# Side-chain requirements of a minibinder to a cyanobacterial response regulatory domain

The target was a response regulatory domain-containing protein from Cyanobacteriota, possibly represented here by a single domain. Its site comprised a group of strands, which paired with the terminal strand of a 94-residue minibinder, and a helix and short strand, which met the binder's helices. All structures and binding effects described here came from computation rather than measurement.

Target sequence: MVVDDHESVLSGTVDILRKNYPRAEFITAINANNTLEQVTSLQPDLIVMDLSIPEGLGMNARPDNGIKLLKILMEKYPHLNIVVQSAHVRTLIRIRLDIDSHKGGFTIADKSLSTQEMLTRVDWALQGLTHTKDISRIHSGLEVKPEWLKVLTLAFEEGLQDKSIAEKMCISERMVRHYWSKLQDALNVYPEEGKNIRIQTEMQAREKGLID

Starting binder sequence: SRAERLEREARRVLMHIMSPAALERLFRNYREAIRRGDRALSERYERAFRKAPEPADEDGELSDPDEREIADELARLLREANADARVRILVAVN

Modelled complex:
């Protein structure tokens, strides 16, 4: 038995998967850059990935690195089957629309799942199924004030501009802009280079089921 | 046809739990089972499809236990159709 814990601390995930997919070929990656290189060169059928991974060698693991990698993978490899293994499922809210549009399978294996539940999520994704209701359940605890929800409804379901929203709600346009800021904070929508914040807000609100 | 109607109704719900490619593969496999006269297999597809259109609410969304059951059966059907395929799995965990 090997007693070197660092060399034997491959994810228990790999050991479990090898037992349940004995004919599969397994490849491992330790950071986002290596992951992208391996996907490009080997074209796997499925990736099982953590969100909290280092970007490159010697860098710190952060959930933002996994989110960035996922966006690249879904853009470049639209048919790749994906399992996200994460304790930070909430961070997937920011890319929910990309996930819903992904042409390959996509499932979430929250780290609290039992081994059998994790294996089920892997099997679903490998067969091309998409199962993301875990994101929606996490959002059920999201507190959005009724006034903020009314702004969302008037803007994205009725198509009203801020001036008309203000008139309909009997408030100032400055207050409407204040509610937008509150919504963006609650939805974790932040300015990003090259992205329209109002469109990102709409995408996040639809992901969380606040609007249809 | 009856099969086309069933597929259309099932698609409205299944598109929320299946990728487009997997959904088209599923329907193609179903039609092949019909074409070959494999009634046991075609009936398995039809049972899965009928469960999908029986929503727990007005929006056609499945309850969580129903969704798990149907997803498991769909995965089994797809896996059985590709039973000899070898797969390559990349694991990128910290």
């Amino acid at each position: 038995m090997v007693v070197d814990d660092h060399e034997s601390v491959l994810s228990g995930t790999v050991d479990i998967l090898r037992k349940n997919y004995p004919r599969a070929e397994f490849i491992t990656a330790i950071n986002a850059n290596n992951t992208l290189e391996q996907v490009t060169s080997l074209q796997p059928d499925l990736i099982v990935m953590d969100l909290s991974i280092p970007e490159g060698l010697g860098m710190n693991a952060r959930p933002d690195n996994g989110i960035k990698l996922l966006k690249i993978l879904m853009e470049k490899y639209p048919h790749l089957n994906i399992v996200v293994q994460s304790a930070h499922v909430r961070t997937l809210i920011r890319i929910r629309l990309d996930i819903d549009s992904h042409k390959g399978g996509f499932t979430i294996a929250d780290k609290s799942l039992s081994t059998q539940e994790m294996l089920t999520r892997v099997d679903w994704a490998l067969q091309g199924l998409t199962h993301t209701k875990d994101i929606s359940r996490i959002h059920s605890g999201l507190e959005v004030k009724p006034e903020w929800l009314k702004v969302l409804t008037l803007a994205f379901e009725e198509g009203l501009q801020d001036k008309s929203i203000a008139e309909k709600m009997c408030i100032s346009e400055r207050m409407v802009r204040h509610y937008w800021s509150k919504l963006q904070d609650a939805l974790n929508v932040y300015p990003e280079e090259g992205k329209n914040i109002r469109i990102q807000t709409e995408m996040q609100a639809r992901e969380k089921g606040l609007i249809d | 046809s009856r099969a086309e109607r069933l597929e259309r109704e099932a698609r409205r719900v299944l598109m929320h739990i299946m990728s487009p490619a997997a959904l088209e593969r599923l329907f193609r496999n179903y039609r092949e089972a019909i074409r070959r006269g494999d009634r046991a297999l075609s009936e398995r597809y039809e049972r899965a499809f009928r469960k999908a259109p029986e929503p727990a609410d007005e929006d056609g969304e499945l309850s969580d236990p129903d969704e798990r059951e149907i997803a498991d059966e769909l995965a089994r059907l797809l896996r059985e159709a590709n039973a000899d395929a070898r797969v390559r799995i990349l694991v990128a965990v910290n």

## The terminal strand and the fourth helix

The first design combined Arg88Ala, Ile89Val and Ala92Ile in the binder's strand. Arg88 had formed a salt bridge with target Glu25, Ile89 had lain against target Ala24, Phe26 and Leu46, and Ala92 against target Thr35 and Met49. This variant was predicted to bind about as well as the start and was not retained. Ala88 lost the salt bridge and Val89 the Ala24 contact, while Ile92 added target Ala29 and Ile47. Most backbone pairing survived, which may explain the tolerance, although gains and losses could also have cancelled.

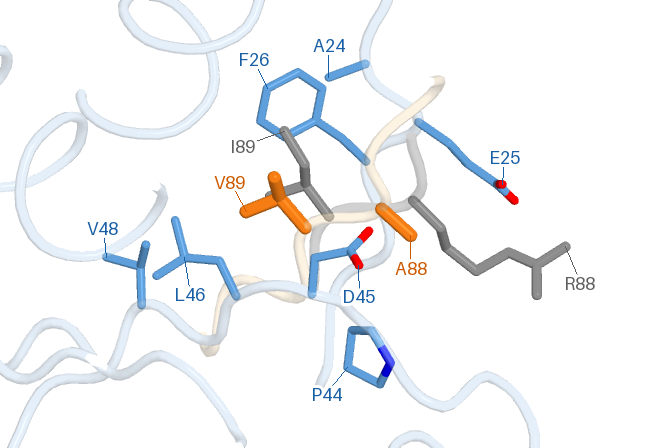
Arg88Ala and Ile89Val near target Glu25, Phe26 and Pro44, with old side chains in gray, new ones in orange and target residues in blue. Only one of the repeated predictions is pictured each time, with dashes for its possible hydrogen bonds; the text goes by what most predictions agree on, which may be fewer bonds.

Arg79Ala replaced an arginine in the fourth helix that had formed a salt bridge with target Asp123. Against the starting design, the variant was probably a far weaker binder. It could not be placed reliably on the target, but loss of the charge pair was a plausible cause.

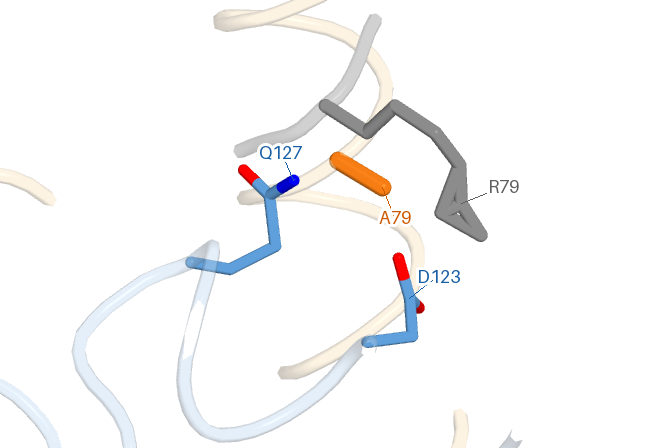
Arg79Ala laid onto the earlier design's pose, beside target Asp123 and Gln127.

Ile89Gln changed the strand residue resting on target Ala24, Phe26 and Leu46. Incorporating it was predicted to reduce affinity sharply. No dependable bound structure emerged; presumably a polar amide was poorly suited to a nonpolar patch that had accepted both isoleucine and valine.

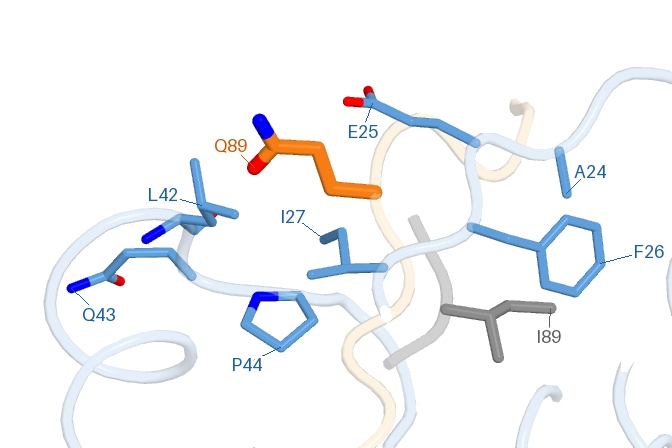
Ile89Gln superimposed on the earlier pose, with target Ala24, Glu25, Phe26 and Ile27.

## The helical contacts

Ala22Leu, Asp72Met and Leu78Tyr were introduced together. Ala22 had touched target Gly128, Asp72 had hydrogen-bonded to target Trp124, and Leu78 had leaned on target Gln127. The variant's modelled binding fell far short of the best design so far, and its placement was uncertain. Crowding by the larger side chains or loss of the hydrogen bond could have been responsible, but their effects could not be separated.

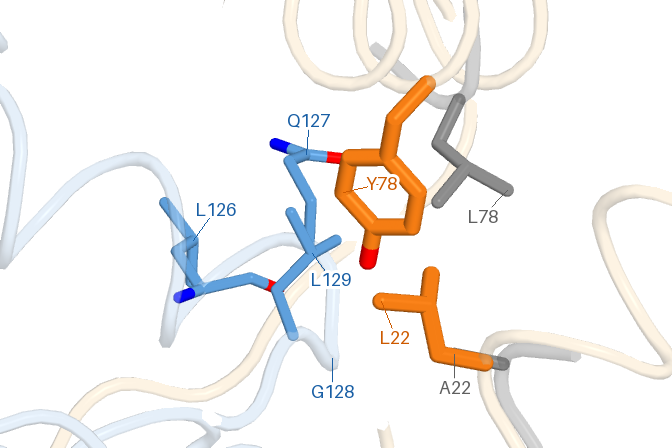
Ala22Leu and Leu78Tyr laid onto the earlier pose, near target Gln127 and Gly128.

Asp64Gln altered the binder's salt-bridge partner for target Arg137. There was reason to expect weaker binding from this substitution. The new contacts were unresolved, though a neutral amide would be unlikely to replace the attraction between aspartate and arginine.

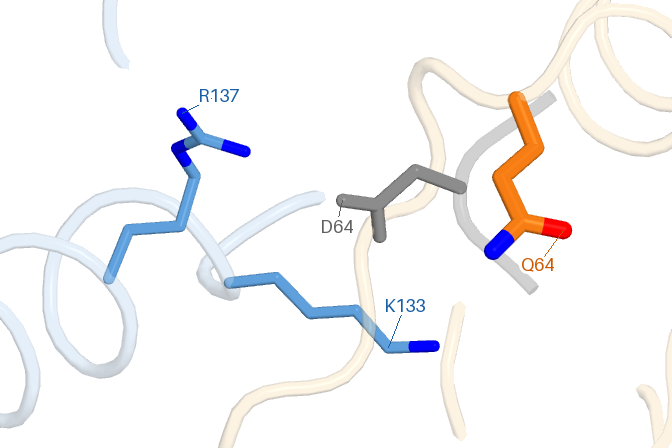
Asp64Gln with target Lys133 and Arg137.

Ile17Gln lay in the first helix, where the isoleucine had shared a backbone hydrogen bond with target Thr130. For this variant, the interface was computed to bind far worse, and no convincing complex was obtained. The contacts did not explain the result, since glutamine could offer the same backbone bond.

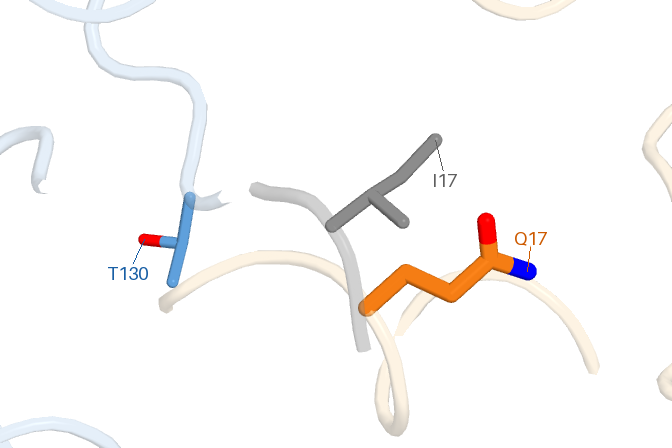
Ile17Gln superimposed on the earlier pose, next to target Thr130.

## The middle and tip of the strand

The next design carried Glu54Ser, Glu58Pro and Leu90Ala. Neither glutamate had touched the target consistently, whereas Leu90 had sat among target Ile27, Gln38, Pro44 and Ile47. Compared with the best design so far, this was probably the weaker binder. Its bound geometry remained unclear. Lost leucine packing was a reasonable explanation, although the other substitutions might have disturbed the binder's own fold.

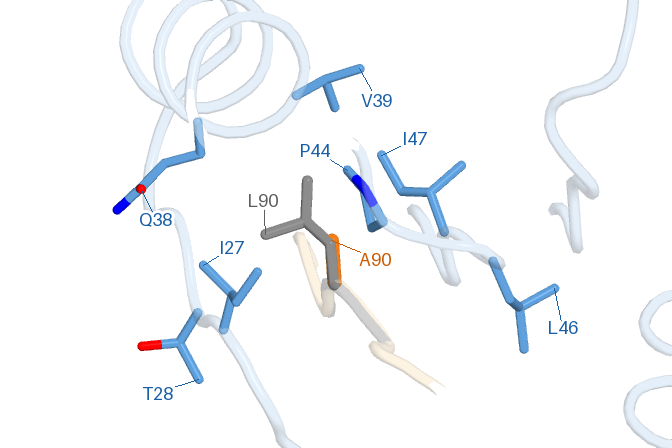
Leu90Ala among target Ile27, Gln38, Pro44 and Ile47.

Val93Ser changed the tip of the strand, where valine had contacted target Met49 and Asp50. Introducing it was predicted to boost affinity, and this became the best design so far. Ser93 gave up those contacts and made a backbone hydrogen bond with target Ala29. Binder Asn94 reached target Pro54 and binder Ile89 reached target Tyr21, while binder Ser19 and Glu67 lost some contacts. A smaller, polar side chain may have let the strand extend its pairing.

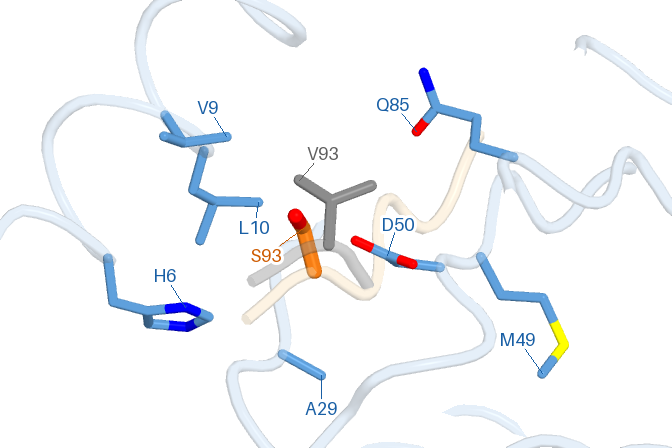
Val93Ser with target Ala29, Met49 and Asp50.

On that background, Ser93Leu replaced the serine whose backbone had bonded to target Ala29. In predicted binding, the variant greatly underperformed the best design so far. It had no well-defined position on the target, but the order of serine, then valine, then leucine suggested little room for nonpolar bulk here.

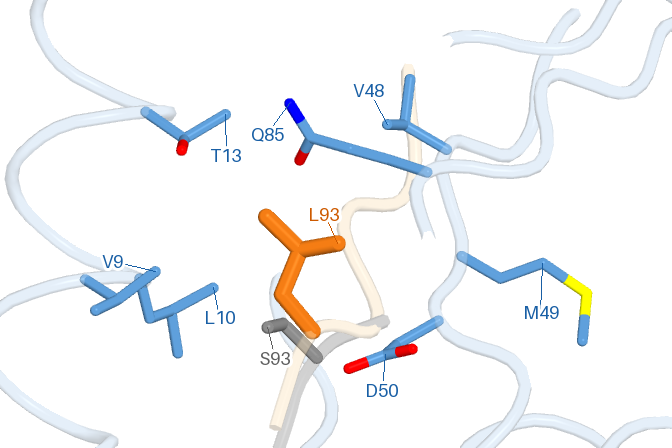
Ser93Leu near target Val9, Leu10, Met49 and Asp50.

## Alanine contacts and the Asp123 salt bridge

Ala22Tyr enlarged the second-helix residue that had rested against target Gly128. The substitution was expected to make binding much weaker. Its contacts could not be assigned with confidence. Glycine allows a close approach to the backbone, so a bulky ring probably did not fit, a reading consistent with the earlier design containing Ala22Leu.

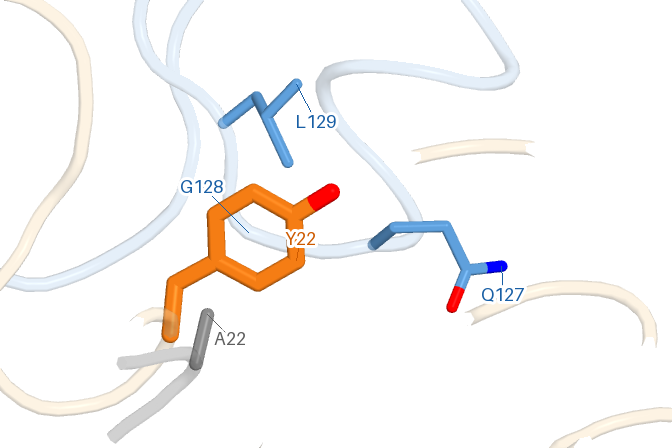
Ala22Tyr laid onto the earlier pose, beside target Gln127, Gly128 and Leu129.

Ala92Ile was then examined alone, at the strand position touching target Thr35 and Met49. The modelled interface bound much as before, and alanine was kept. Isoleucine again added target Ala29 and Ile47 but lost the backbone hydrogen bond to target Asp50, and the recent contacts with target Tyr21 and Pro54 disappeared. The extra packing may simply have offset these losses.

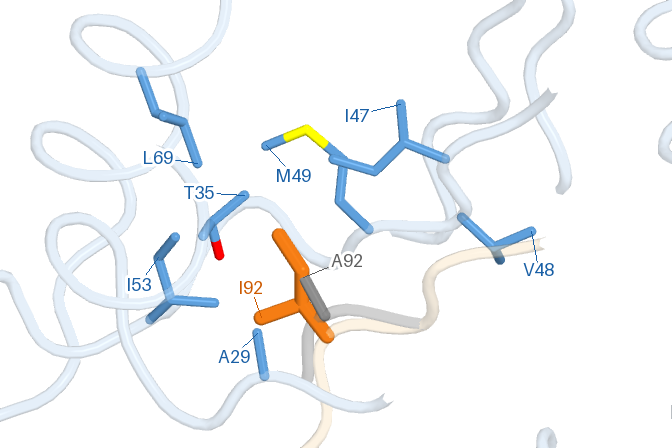
Ala92Ile among target Ala29, Thr35, Ile47 and Met49.

Arg79Lys exchanged the arginine that had paired with target Asp123 and bonded through its backbone to target Gln127. Relative to the best design so far, the variant was probably about as good a binder, and it was not adopted. Lysine lost the Gln127 bond but preserved the salt bridge. Together with Arg79Ala, this implied that positive charge mattered more than the exact side chain.

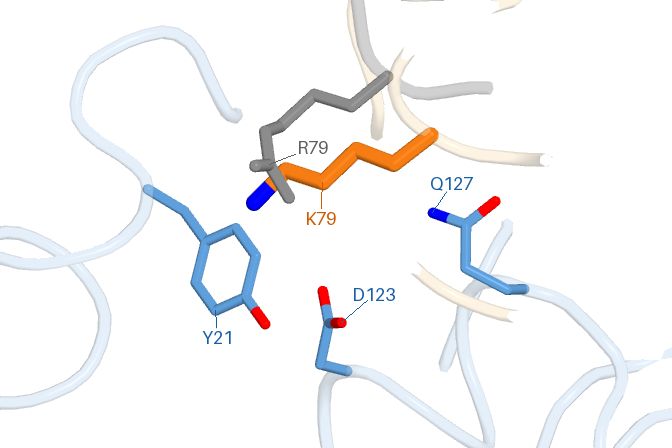
Arg79Lys with target Asp123 and Gln127.

Ala71Leu changed a fourth-helix residue that had faced target Trp124. Incorporating it was predicted to raise affinity greatly, and it was carried forward with Val93Ser. Leu71 kept the tryptophan contact and extended to target Leu129 and His131, while binder Leu74 also met Leu129. Leucine probably filled a largely nonpolar space that alanine had left open.

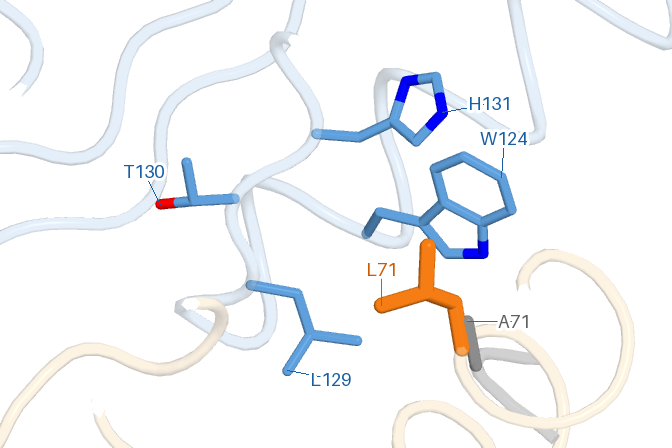
Ala71Leu with target Trp124, Leu129 and His131.

## The loops and the Trp124 face

Leu62Phe altered a binder loop residue that had only grazed target Lys133. The variant's computed binding paralleled that of the best design so far, which stayed unchanged. Phenylalanine found no persistent partner on the target, suggesting that this side chain contributed little to the interface.

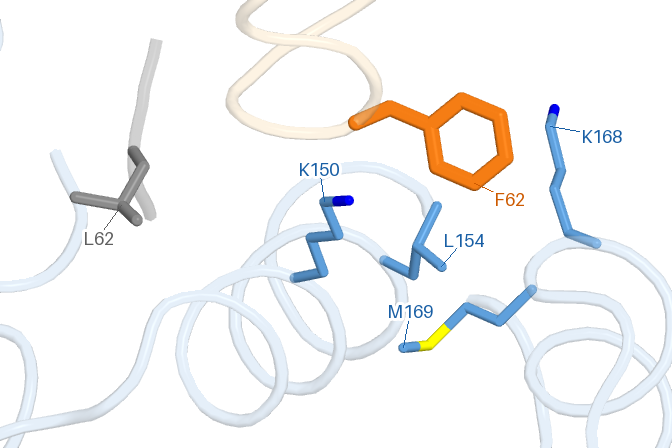
Leu62Phe, with the old binder laid onto the new pose and target Lys150, Leu154, Lys168 and Met169 drawn.

Another design combined Pro55Leu, Leu74Val and Val87Pro. Pro55 had lacked a stable target contact, Leu74 had touched target Leu129, and Val87 had lain against target Ala24, Asp45 and Leu126. There were grounds to expect stronger binding, and all three substitutions were retained. Their own partners were unchanged, but binder Arg25 gained a hydrogen bond to the backbone of target Gln127, and binder Asp64 gained one to target His131. Proline might have stiffened the entry to the strand, although no single substitution could be credited.

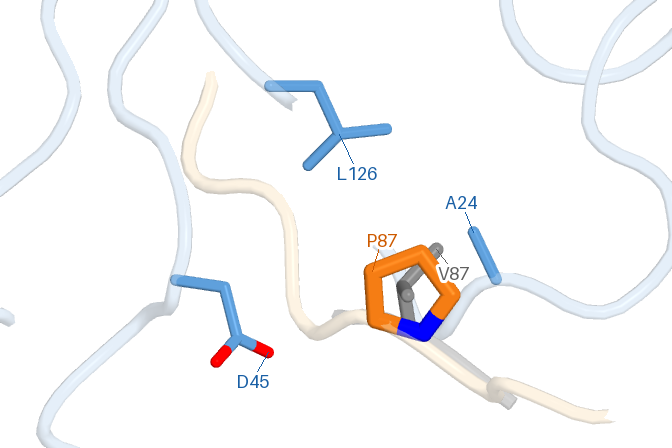
Val87Pro with target Ala24, Asp45 and Leu126.

Arg68Phe, Leu71Phe and Arg88Leu were also made together. Arg68 had contacted target Trp124 and His131, close to the like charges of target Arg121 and Arg137. Leu71 had occupied the Trp124 patch, and Arg88 had paired with target Glu25. The resulting interface was predicted to bind far worse, and the design was set aside. Phe68 lost His131, Phe71 added target Thr130, and Leu88 kept its packing without the salt bridge. Binder Asp64 also lost its bond to His131, and binder Asp72 its packing against Trp124. The new rings may have crowded this face, though the cause was not isolated.

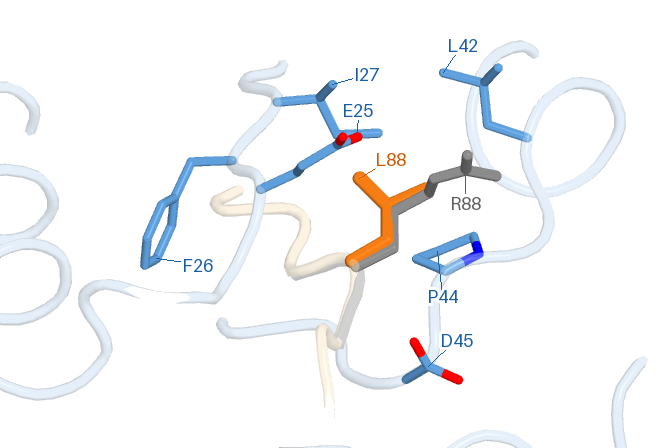
Arg88Leu with target Glu25, Ile27, Leu42 and Pro44.

## The interface as a whole

The best design overall carried Pro55Leu, Ala71Leu, Leu74Val, Val87Pro and Val93Ser. It was predicted to bind far better than the start, and its interface was modelled with confidence.

Final binder sequence: SRAERLEREARRVLMHIMSPAALERLFRNYREAIRRGDRALSERYERAFRKAPELADEDGELSDPDEREILDEVARLLREANADARPRILVASN

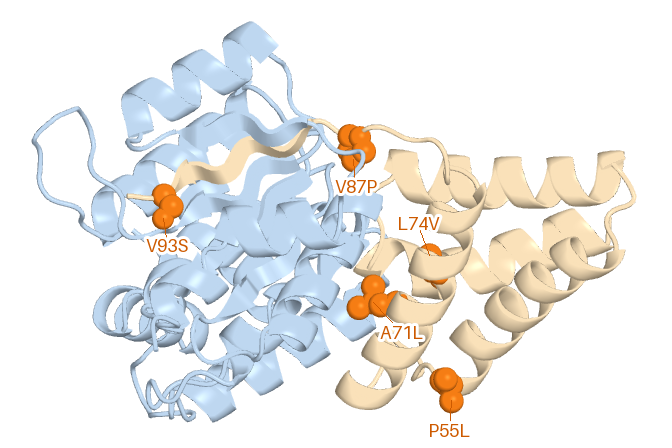
The final complex, with the target in pale blue, the binder in pale orange and side chains that differ from the start as orange spheres.

The predictions favored a binder strand paired through its backbone with the target's strands, with a nonpolar side chain at position 89, probably leucine at 90, and a small residue such as serine at 93. Position 92 accepted alanine or isoleucine. On the fourth helix, they favored leucine at 71 against target Trp124, Leu129 and His131, a positive charge at 79 for target Asp123, and aspartate at 64 for target Arg137. Binder Leu55, Val74 and Pro87 were supported only as a group. The predictions argued against bulk at binder positions 22 and 93, glutamine at 17 or 89, neutralizing 64 or 79, and combining phenylalanines at 68 and 71 with leucine at 88.